User: The target is a hydrolase from Eubacteriales.

Target sequence: MMNTILFDLDGTLLSMDAEEFEKVYFNEIGKSFSDLMDPMELGKHIWASTKTMVSSLDERTNEEVFMQDFNIRVNNRLHEFWHRFDNFYDNEFLRVQSSVKSEEKMIRSVKLLKEKGYNVVVVTNPLFPIKAIHHRIRWAGFKPEDFTYITSFEKNHYCKPQIKLYEEVLKDINKKPGECLMVGNDTVEDLVAKNIGIKTYLIKDNILNKNDKSYVTDYEGNYEEFYKFVEGLPCI

Starting binder: MSFYQLLFSMFFYFFFDDLIKKNGGSESVKELIKKLSYSELKRLFEKAFEKSEESDDSDGDDFDDLAELFLEEVEEFLKNN

Predicted complex (target, then binder):
């Protein structure tokens, strides 16, 4: 019996202007580190270390993979960057809030799910530190404590669309695929959960459909339709 | 945030102007690209990225190869539209 809802964050629980978010975010990164490294050079290293992190299937956390690879690329200068990254997520990162918007129907849906006895968790692609993910959860109109589990690059060892990420999450929350529904907006990264037997709900308001390819999902709808779907779920 | 969307934003924010200067060389290429919306540019980047992933070349020039593929996709799109 389905008893657990896995929520993507960006484009699902949270609406955002992706162009504005990304522009502000990378402008602030380039400026914040410009005394340590030319922004283009830094950008190439972050690009390469992010690709290495996303591709890794070994026993390291995403953070360990990224930081170890980044340290090599910056000639063992990671110690010069580390406090700056941490400080950035407490300060300059907050400027991206203006590009995001909470969704009333998702706030009501999560509240109703919890009232009906469902377990709710966040399964965002664990590319970012937990600090950044917590800020985005708050901007979505939730508290981090509203969710029993939240993915992050410090904790998780895999990235979407790797099915190993979803297997890791299920193990960590002690659930089987048939107990879960994955709610997301990305036809590749979120719908891949179906490959291990997790049912899927595609939110269409902020859909991401790389290369306009056909896709398969168990359910789909806009925010209003998702709320009505939750209203129809049994109490457990 | 999708990994792909993160890569497109890094590509567009950090590298786009230098890419155009290096491979296109002129303001006329910039003017043609300015006619494209953010979503069109993103879709063309998606095509180029997929093609770059099909290549066995992994010797660290992925970015320059991707940039060339992207400009090819832009040119093809503009010819057909």
């Amino acid at each position: 019996m389905m008893n657990t809802i896995l929520f993507d964050l960006d484009g699902t629980l949270l609406s955002m202007d992706a162009e504005e978010f990304e522009k502000v975010y990378f402008n602030e990164i380039g400026k914040s580190f410009s005394d340590l490294m030319d922004p283009m050079e830094l950008g190439k290293h972050i690009w390469a270390s992010t690709k290495t992190m996303v591709s890794s299937l070994d026993e390291r956390t995403n953070e360990e993979v990224f930081m170890q690879d980044f340290n090599i690329r910056v000639n063992n200068r990671l110690h010069e960057f580390w406090h700056r990254f941490d400080n950035f997520y407490d300060n300059e990162f907050l400027r991206v809030q203006s590009s995001v918007k909470s969704e009333e129907k998702m706030i009501r849906s999560v509240k109703l799910l919890k009232e009906k006895g469902y377990n709710v968790v966040v399964v965002t692609n664990p590319l970012f530190p937990i600090k950044a993910i917590h800020h985005r959860i708050r901007w979505a109109g939730f508290k981090p404590e509203d969710f029993t589990y939240i993915t992050s690059f410090e904790k998780n060892h895999y990235c979407k669309p790797q099915i190993k990420l979803y297997e890791e999450v299920l193990k960590d929350i002690n659930k089987k695929p048939g107990e879960c529904l994955m709610v997301g907006n990305d036809t590749v990264e979120d719908l891949v959960a179906k490959n291990i037997g997790i049912k899927t709900y595609l939110i269409k308001d902020n859909i991401l459909n790389k290369n306009d390819k056909s896709y398969v999902t168990d359910y789909e709808g806009n925010y209003e339709e998702f709320y009505k779907f939750v209203e129809g779920l049994p109490c457990i | 945030m999708s990994f792909y969307q993160l890569l497109f934003s890094m590509f567009f924010y950090f590298f786009f102007d230098d890419l155009i200067k290096k491979n296109g060389g002129s303001e006329s290429v910039k003017e043609l690209i300015k006619k494209l919306s953010y979503s069109e540019l993103k879709r063309l980047f998606e095509k180029a990225f997929e093609k770059s992933e099909e290549s066995d070349d992994s010797d660290g020039d992925d970015f320059d190869d991707l940039a060339e593929l992207f400009l090819e996709e832009v040119e093809e799109f503009l010819k057909n539209n």

All structures and binding outcomes here are computed, with a model's score standing in for measurement.

What happens when the binder's Phe11, which rests against the target's Trp47, changes to Met?

Advisor: The variant is inferior by the score, and the model cannot place it reliably. A flexible methionine may fit the tryptophan less well than a flat ring does.

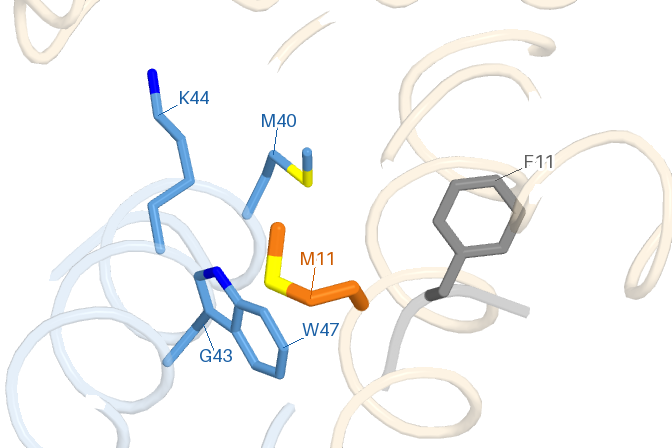
Phe11 to Met near target Met40, Gly43, Lys44 and Trp47, with the old side chain gray, the new one orange and target residues blue. Dashes in these pictures mark polar contacts in a single prediction; only those that persist from model to model count as bonds in the text.

User: What about Met1 to Val, Leu6 to Glu and Phe11 to Leu?

Advisor: Met1 touches the target's Met16, Phe21 and Phe128, and its backbone hydrogen-bonds to Asp10. Leu6 meets target Phe26, and Phe11 meets Trp47. The predicted loss is large, with no dependable pose. Shrinking two nonpolar side chains and charging a third could each contribute.

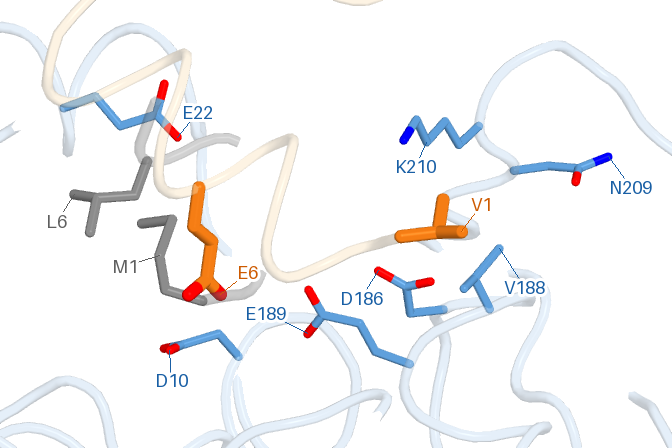
Met1 to Val and Leu6 to Glu, overlaid on the earlier pose, near target Asp10, Glu22 and Glu189.

User: And Glu46 to Ile with Glu50 to Asp?

Advisor: Glu46 contacts the target's Lys210 and Asn211, while Glu50 hydrogen-bonds to Asn211 and forms a salt bridge with Lys213. The score is essentially unchanged, so the starting design remains the reference. Ile46 still touches Lys210, Asp50 pairs with that lysine, and binder Phe49 reaches Trp47. These polar contacts seem interchangeable.

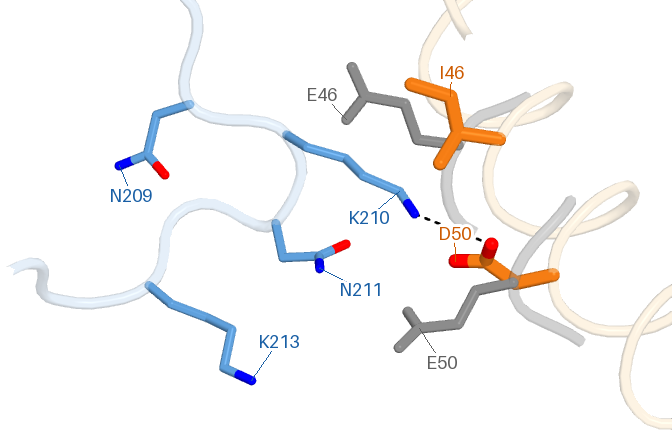
Glu46 to Ile and Glu50 to Asp beside target Lys210, Asn211 and Lys213.

User: Suppose Glu50 to Asp comes with Leu7 to Lys?

Advisor: Leu7 lies against target Trp47 and Lys51, and Glu50 against Asn211 and Lys213. This gives a predicted loss and an uncertain pose. Since Asp50 was tolerated before, the likelier cause is Lys7, which would bring a positive charge close to Lys51.

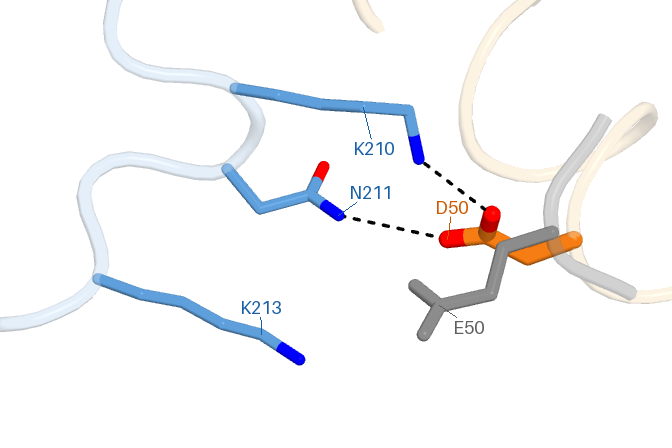
Glu50 to Asp near target Lys210, Asn211 and Lys213.

User: How does Leu7 to Phe fare at that same Trp47 and Lys51 site?

Advisor: It is superior by the score and becomes the reference. Phe7 keeps both contacts and adds target Thr50 and Val54, so the larger ring probably covers this helix face more fully. Binder Phe3 also gains contact with Leu127 and Pro161.

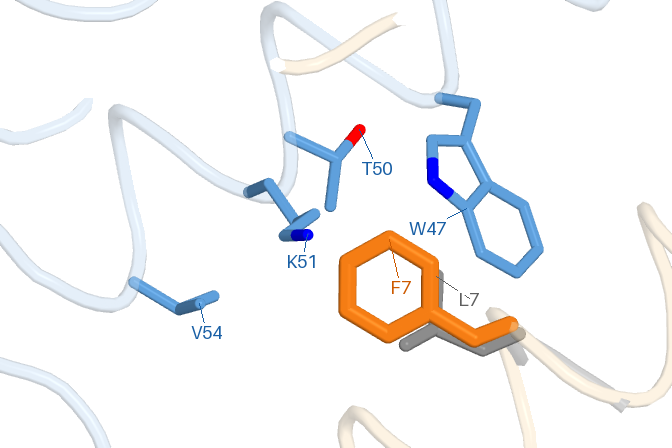
Leu7 to Phe among target Trp47, Thr50, Lys51 and Val54.

User: What of Phe49 to Met with Phe63 to Glu?

Advisor: Both rings touch the target's Trp47, and Phe63 also touches Lys44. The result is far inferior by the score, without a trustworthy pose. Removing two rings may uncover the tryptophan or loosen the binder's own core.

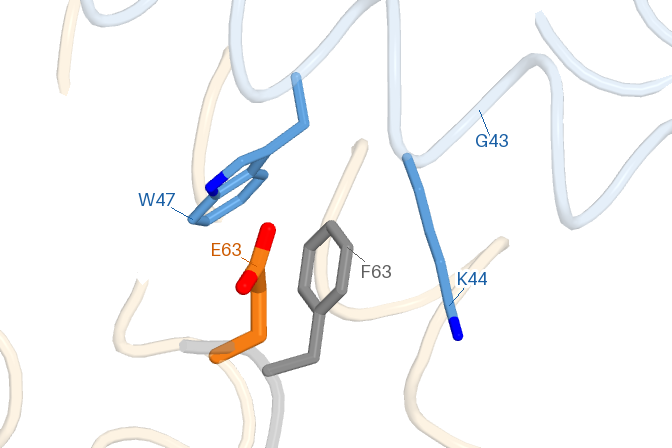
Phe63 to Glu near target Gly43, Lys44 and Trp47.

User: And Tyr4 to Asn with Leu66 to Lys?

Advisor: Tyr4 leans on target Lys210, and Leu66 on Trp47. A large predicted loss follows, and the placement is unresolved. A charge in the nonpolar cluster around Trp47 is a plausible cause, though neither substitution is isolated.

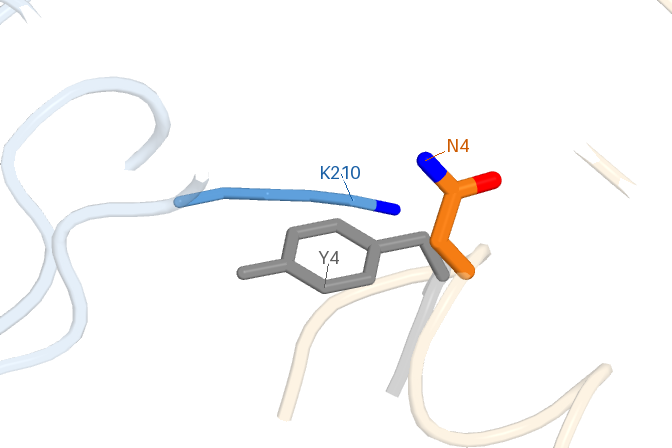
Tyr4 to Asn beside target Lys210.

User: Glu53 forms a salt bridge with the target's Lys51. What does Glu53 to Gln do?

Advisor: It brings a predicted loss. Gln53 only grazes Lys51, and as glutamine is similar in size but neutral, the missing charge probably matters.

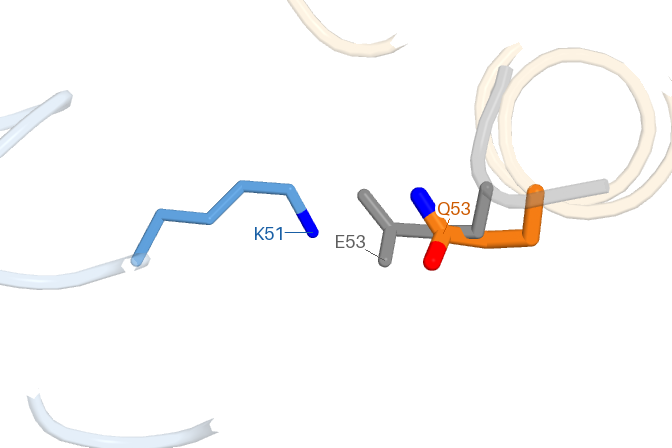
Glu53 to Gln beside target Lys51.

User: What about Gln5 to Lys?

Advisor: Gln5 only brushes target Ala18 and Leu208. The variant is far inferior by the score, and no convincing pose emerges. Such faint contacts do not explain the result.

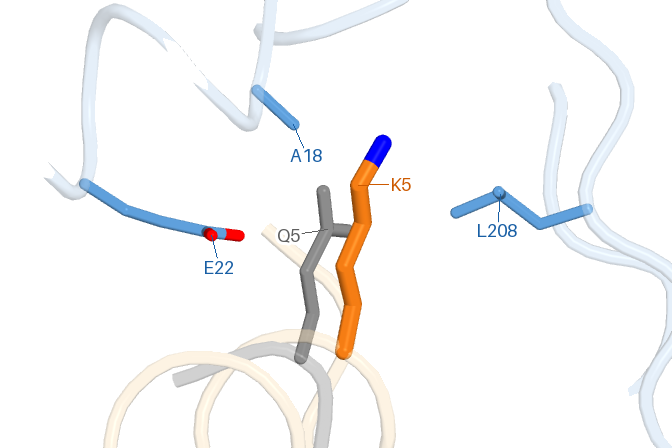
Gln5 to Lys near target Ala18, Glu22 and Leu208.

User: And Leu6 to Phe with Glu46 to Lys?

Advisor: Leu6 sits against target Phe26 and Leu127, and Glu46 against Lys210. The pair is inferior by the score. Phe6 adds Thr50 and Phe128, and Lys46 hydrogen-bonds to Lys210's backbone, but binder Phe3 loses Leu127, and Tyr13 and Glu50 lose hydrogen bonds. The bulkier ring may displace its neighbors, or the reversed charge may suit the nearby lysines poorly.

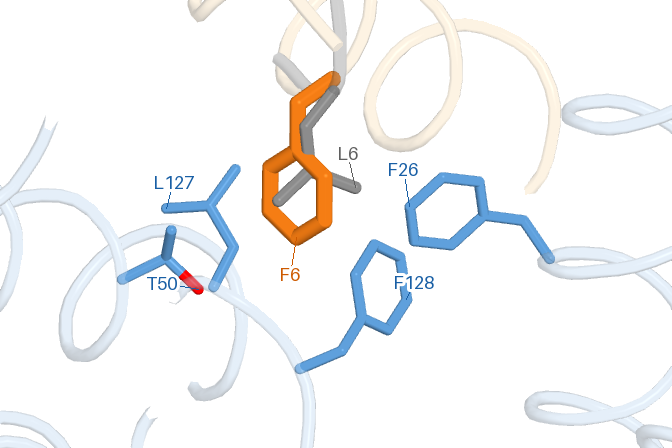
Leu6 to Phe among target Phe26, Thr50, Leu127 and Phe128.

User: How about Phe7 to Arg with Tyr13 to Asn?

Advisor: Phe7 covers target Trp47, Thr50, Lys51 and Val54, while Tyr13 touches Phe26 and hydrogen-bonds to Asn27. The predicted loss is large and the pose unreliable. Arg7 echoes the earlier lysine, suggesting positive charge is unwelcome there, though losing Tyr13's ring may contribute.

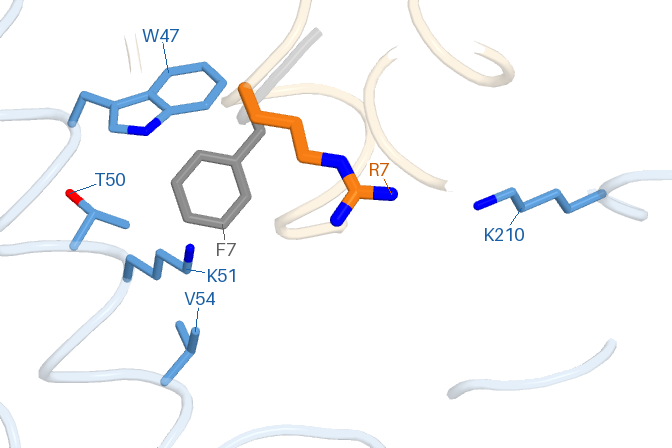
Phe7 to Arg near target Trp47, Thr50, Lys51 and Val54.

User: And Ser9 to Ala with Tyr13 to Arg?

Advisor: Both touch target Phe26, with Ser9 hydrogen-bonding to Glu22 and Tyr13 to Asn27. This variant is inferior by the score. The Phe26 contacts survive, but both hydrogen bonds go, as do binder Phe11's contact with Trp47 and Glu53's salt bridge. The binder may shift, so the cause need not be local.

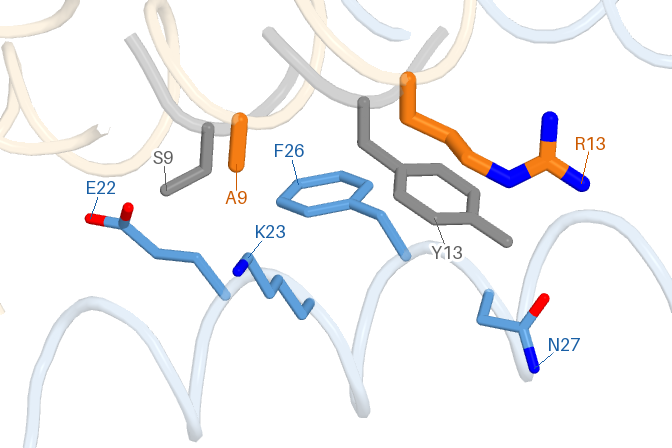
Ser9 to Ala and Tyr13 to Arg near target Glu22, Phe26 and Asn27.

User: What about Tyr13 to Glu, Phe15 to Tyr and Lys42 to Arg?

Advisor: Tyr13 meets target Phe26 and Asn27, Phe15 meets Met40, Gly43 and Lys44, and Lys42 skims Leu208. Together they give a large predicted loss, with no settled pose. Every variant replacing Tyr13 has fared worse, hinting that its ring matters, but each carried other substitutions.

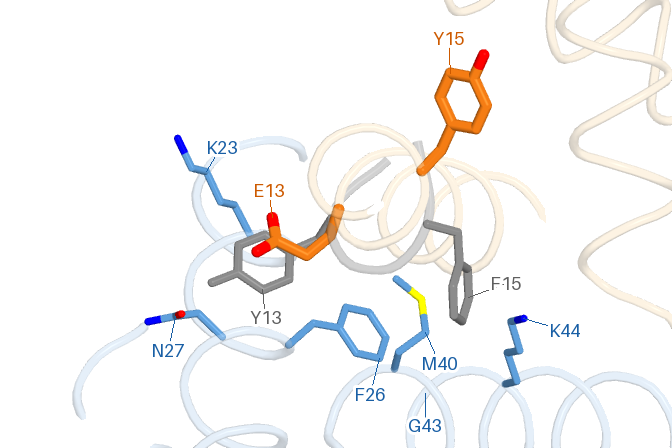
Tyr13 to Glu and Phe15 to Tyr near target Phe26, Asn27, Met40 and Lys44.

User: And Phe3 to Tyr, Tyr4 to Arg and Ser9 to Gly?

Advisor: Phe3 touches target Val54, Leu127 and Pro161, with a backbone hydrogen bond to Glu189. Tyr4 touches Lys210, and Ser9 meets Glu22 and Phe26. The combination is a predicted gain and becomes the reference. Tyr3 keeps Pro161 and Glu189, Arg4 and Gly9 hardly reach the target, and Tyr13 trades Asn27 for Glu22. These thinner contacts do not explain the gain, but the hydrogen bonds from Ser9 and Tyr13 appear dispensable.

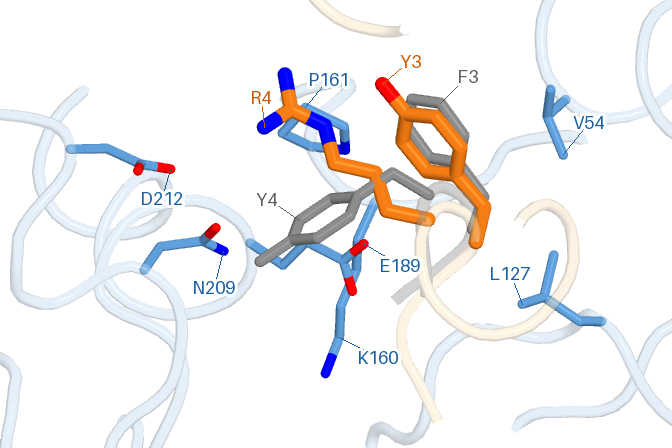
Phe3 to Tyr and Tyr4 to Arg near target Val54, Leu127, Pro161, Glu189 and Asn209.

User: What happens with Phe14 to Leu and Phe15 to Ile?

Advisor: Phe14 touches target Phe26, Ile29, Gly30 and Gly43, and Phe15 touches Met40, Gly43 and Lys44. The variant is far superior by the score and becomes the reference. Leu14 keeps Phe26 and Gly43, and Ile15 keeps all three partners. Binder Leu6 gains Phe128 and Ser2 hydrogen-bonds to Glu189, while Met1 and Tyr3 lose backbone hydrogen bonds. Smaller side chains may let the helix settle better, though neither earns the credit alone.

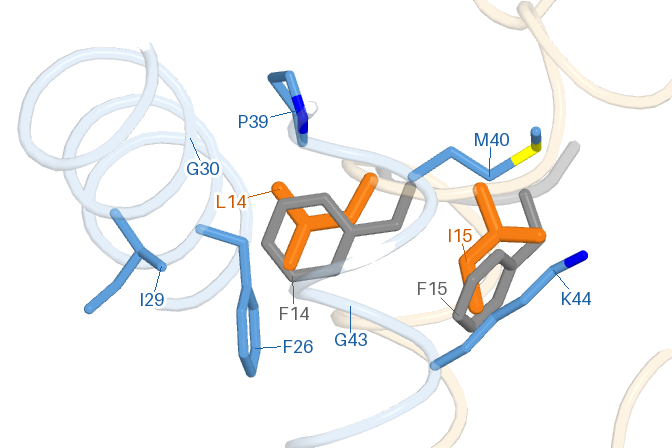
Phe14 to Leu and Phe15 to Ile near target Phe26, Ile29, Met40, Gly43 and Lys44.

User: Which design is best overall, and what does this target want?

Advisor: That last variant is best, with a confidently modelled interface and a large predicted gain over the start. It carries Tyr3, Arg4, Phe7, Gly9, Leu14 and Ile15.

Final binder: MSYRQLFFGMFFYLIFDDLIKKNGGSESVKELIKKLSYSELKRLFEKAFEKSEESDDSDGDDFDDLAELFLEEVEEFLKNN

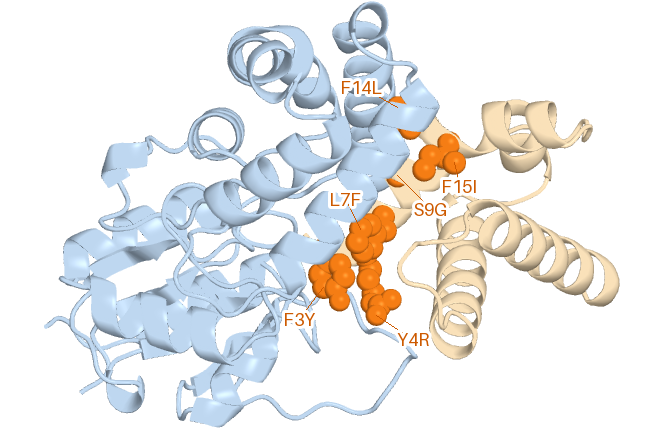
The final complex, with the target pale blue, the binder pale orange and side chains that differ from the start as orange spheres.

The predictions favor a nonpolar face on the binder's first helix, sized to each site. Phenylalanine at position 7 suits target Trp47, Thr50 and Lys51, while medium aliphatic residues at 14 and 15 suit the surface around Gly43. Binder Met1, Leu6 and Met10 cover the target's Phe21, Phe26 and Phe128, and Phe45, Phe49, Phe63 and Leu66 surround Trp47.

They also favor keeping Phe11, Tyr13 and Gln5, and an acidic partner for target Lys51. They disfavor charges at binder positions 6, 7, 63 and 66, though that evidence comes from combined substitutions. Extra contacts alone do not ensure a predicted gain.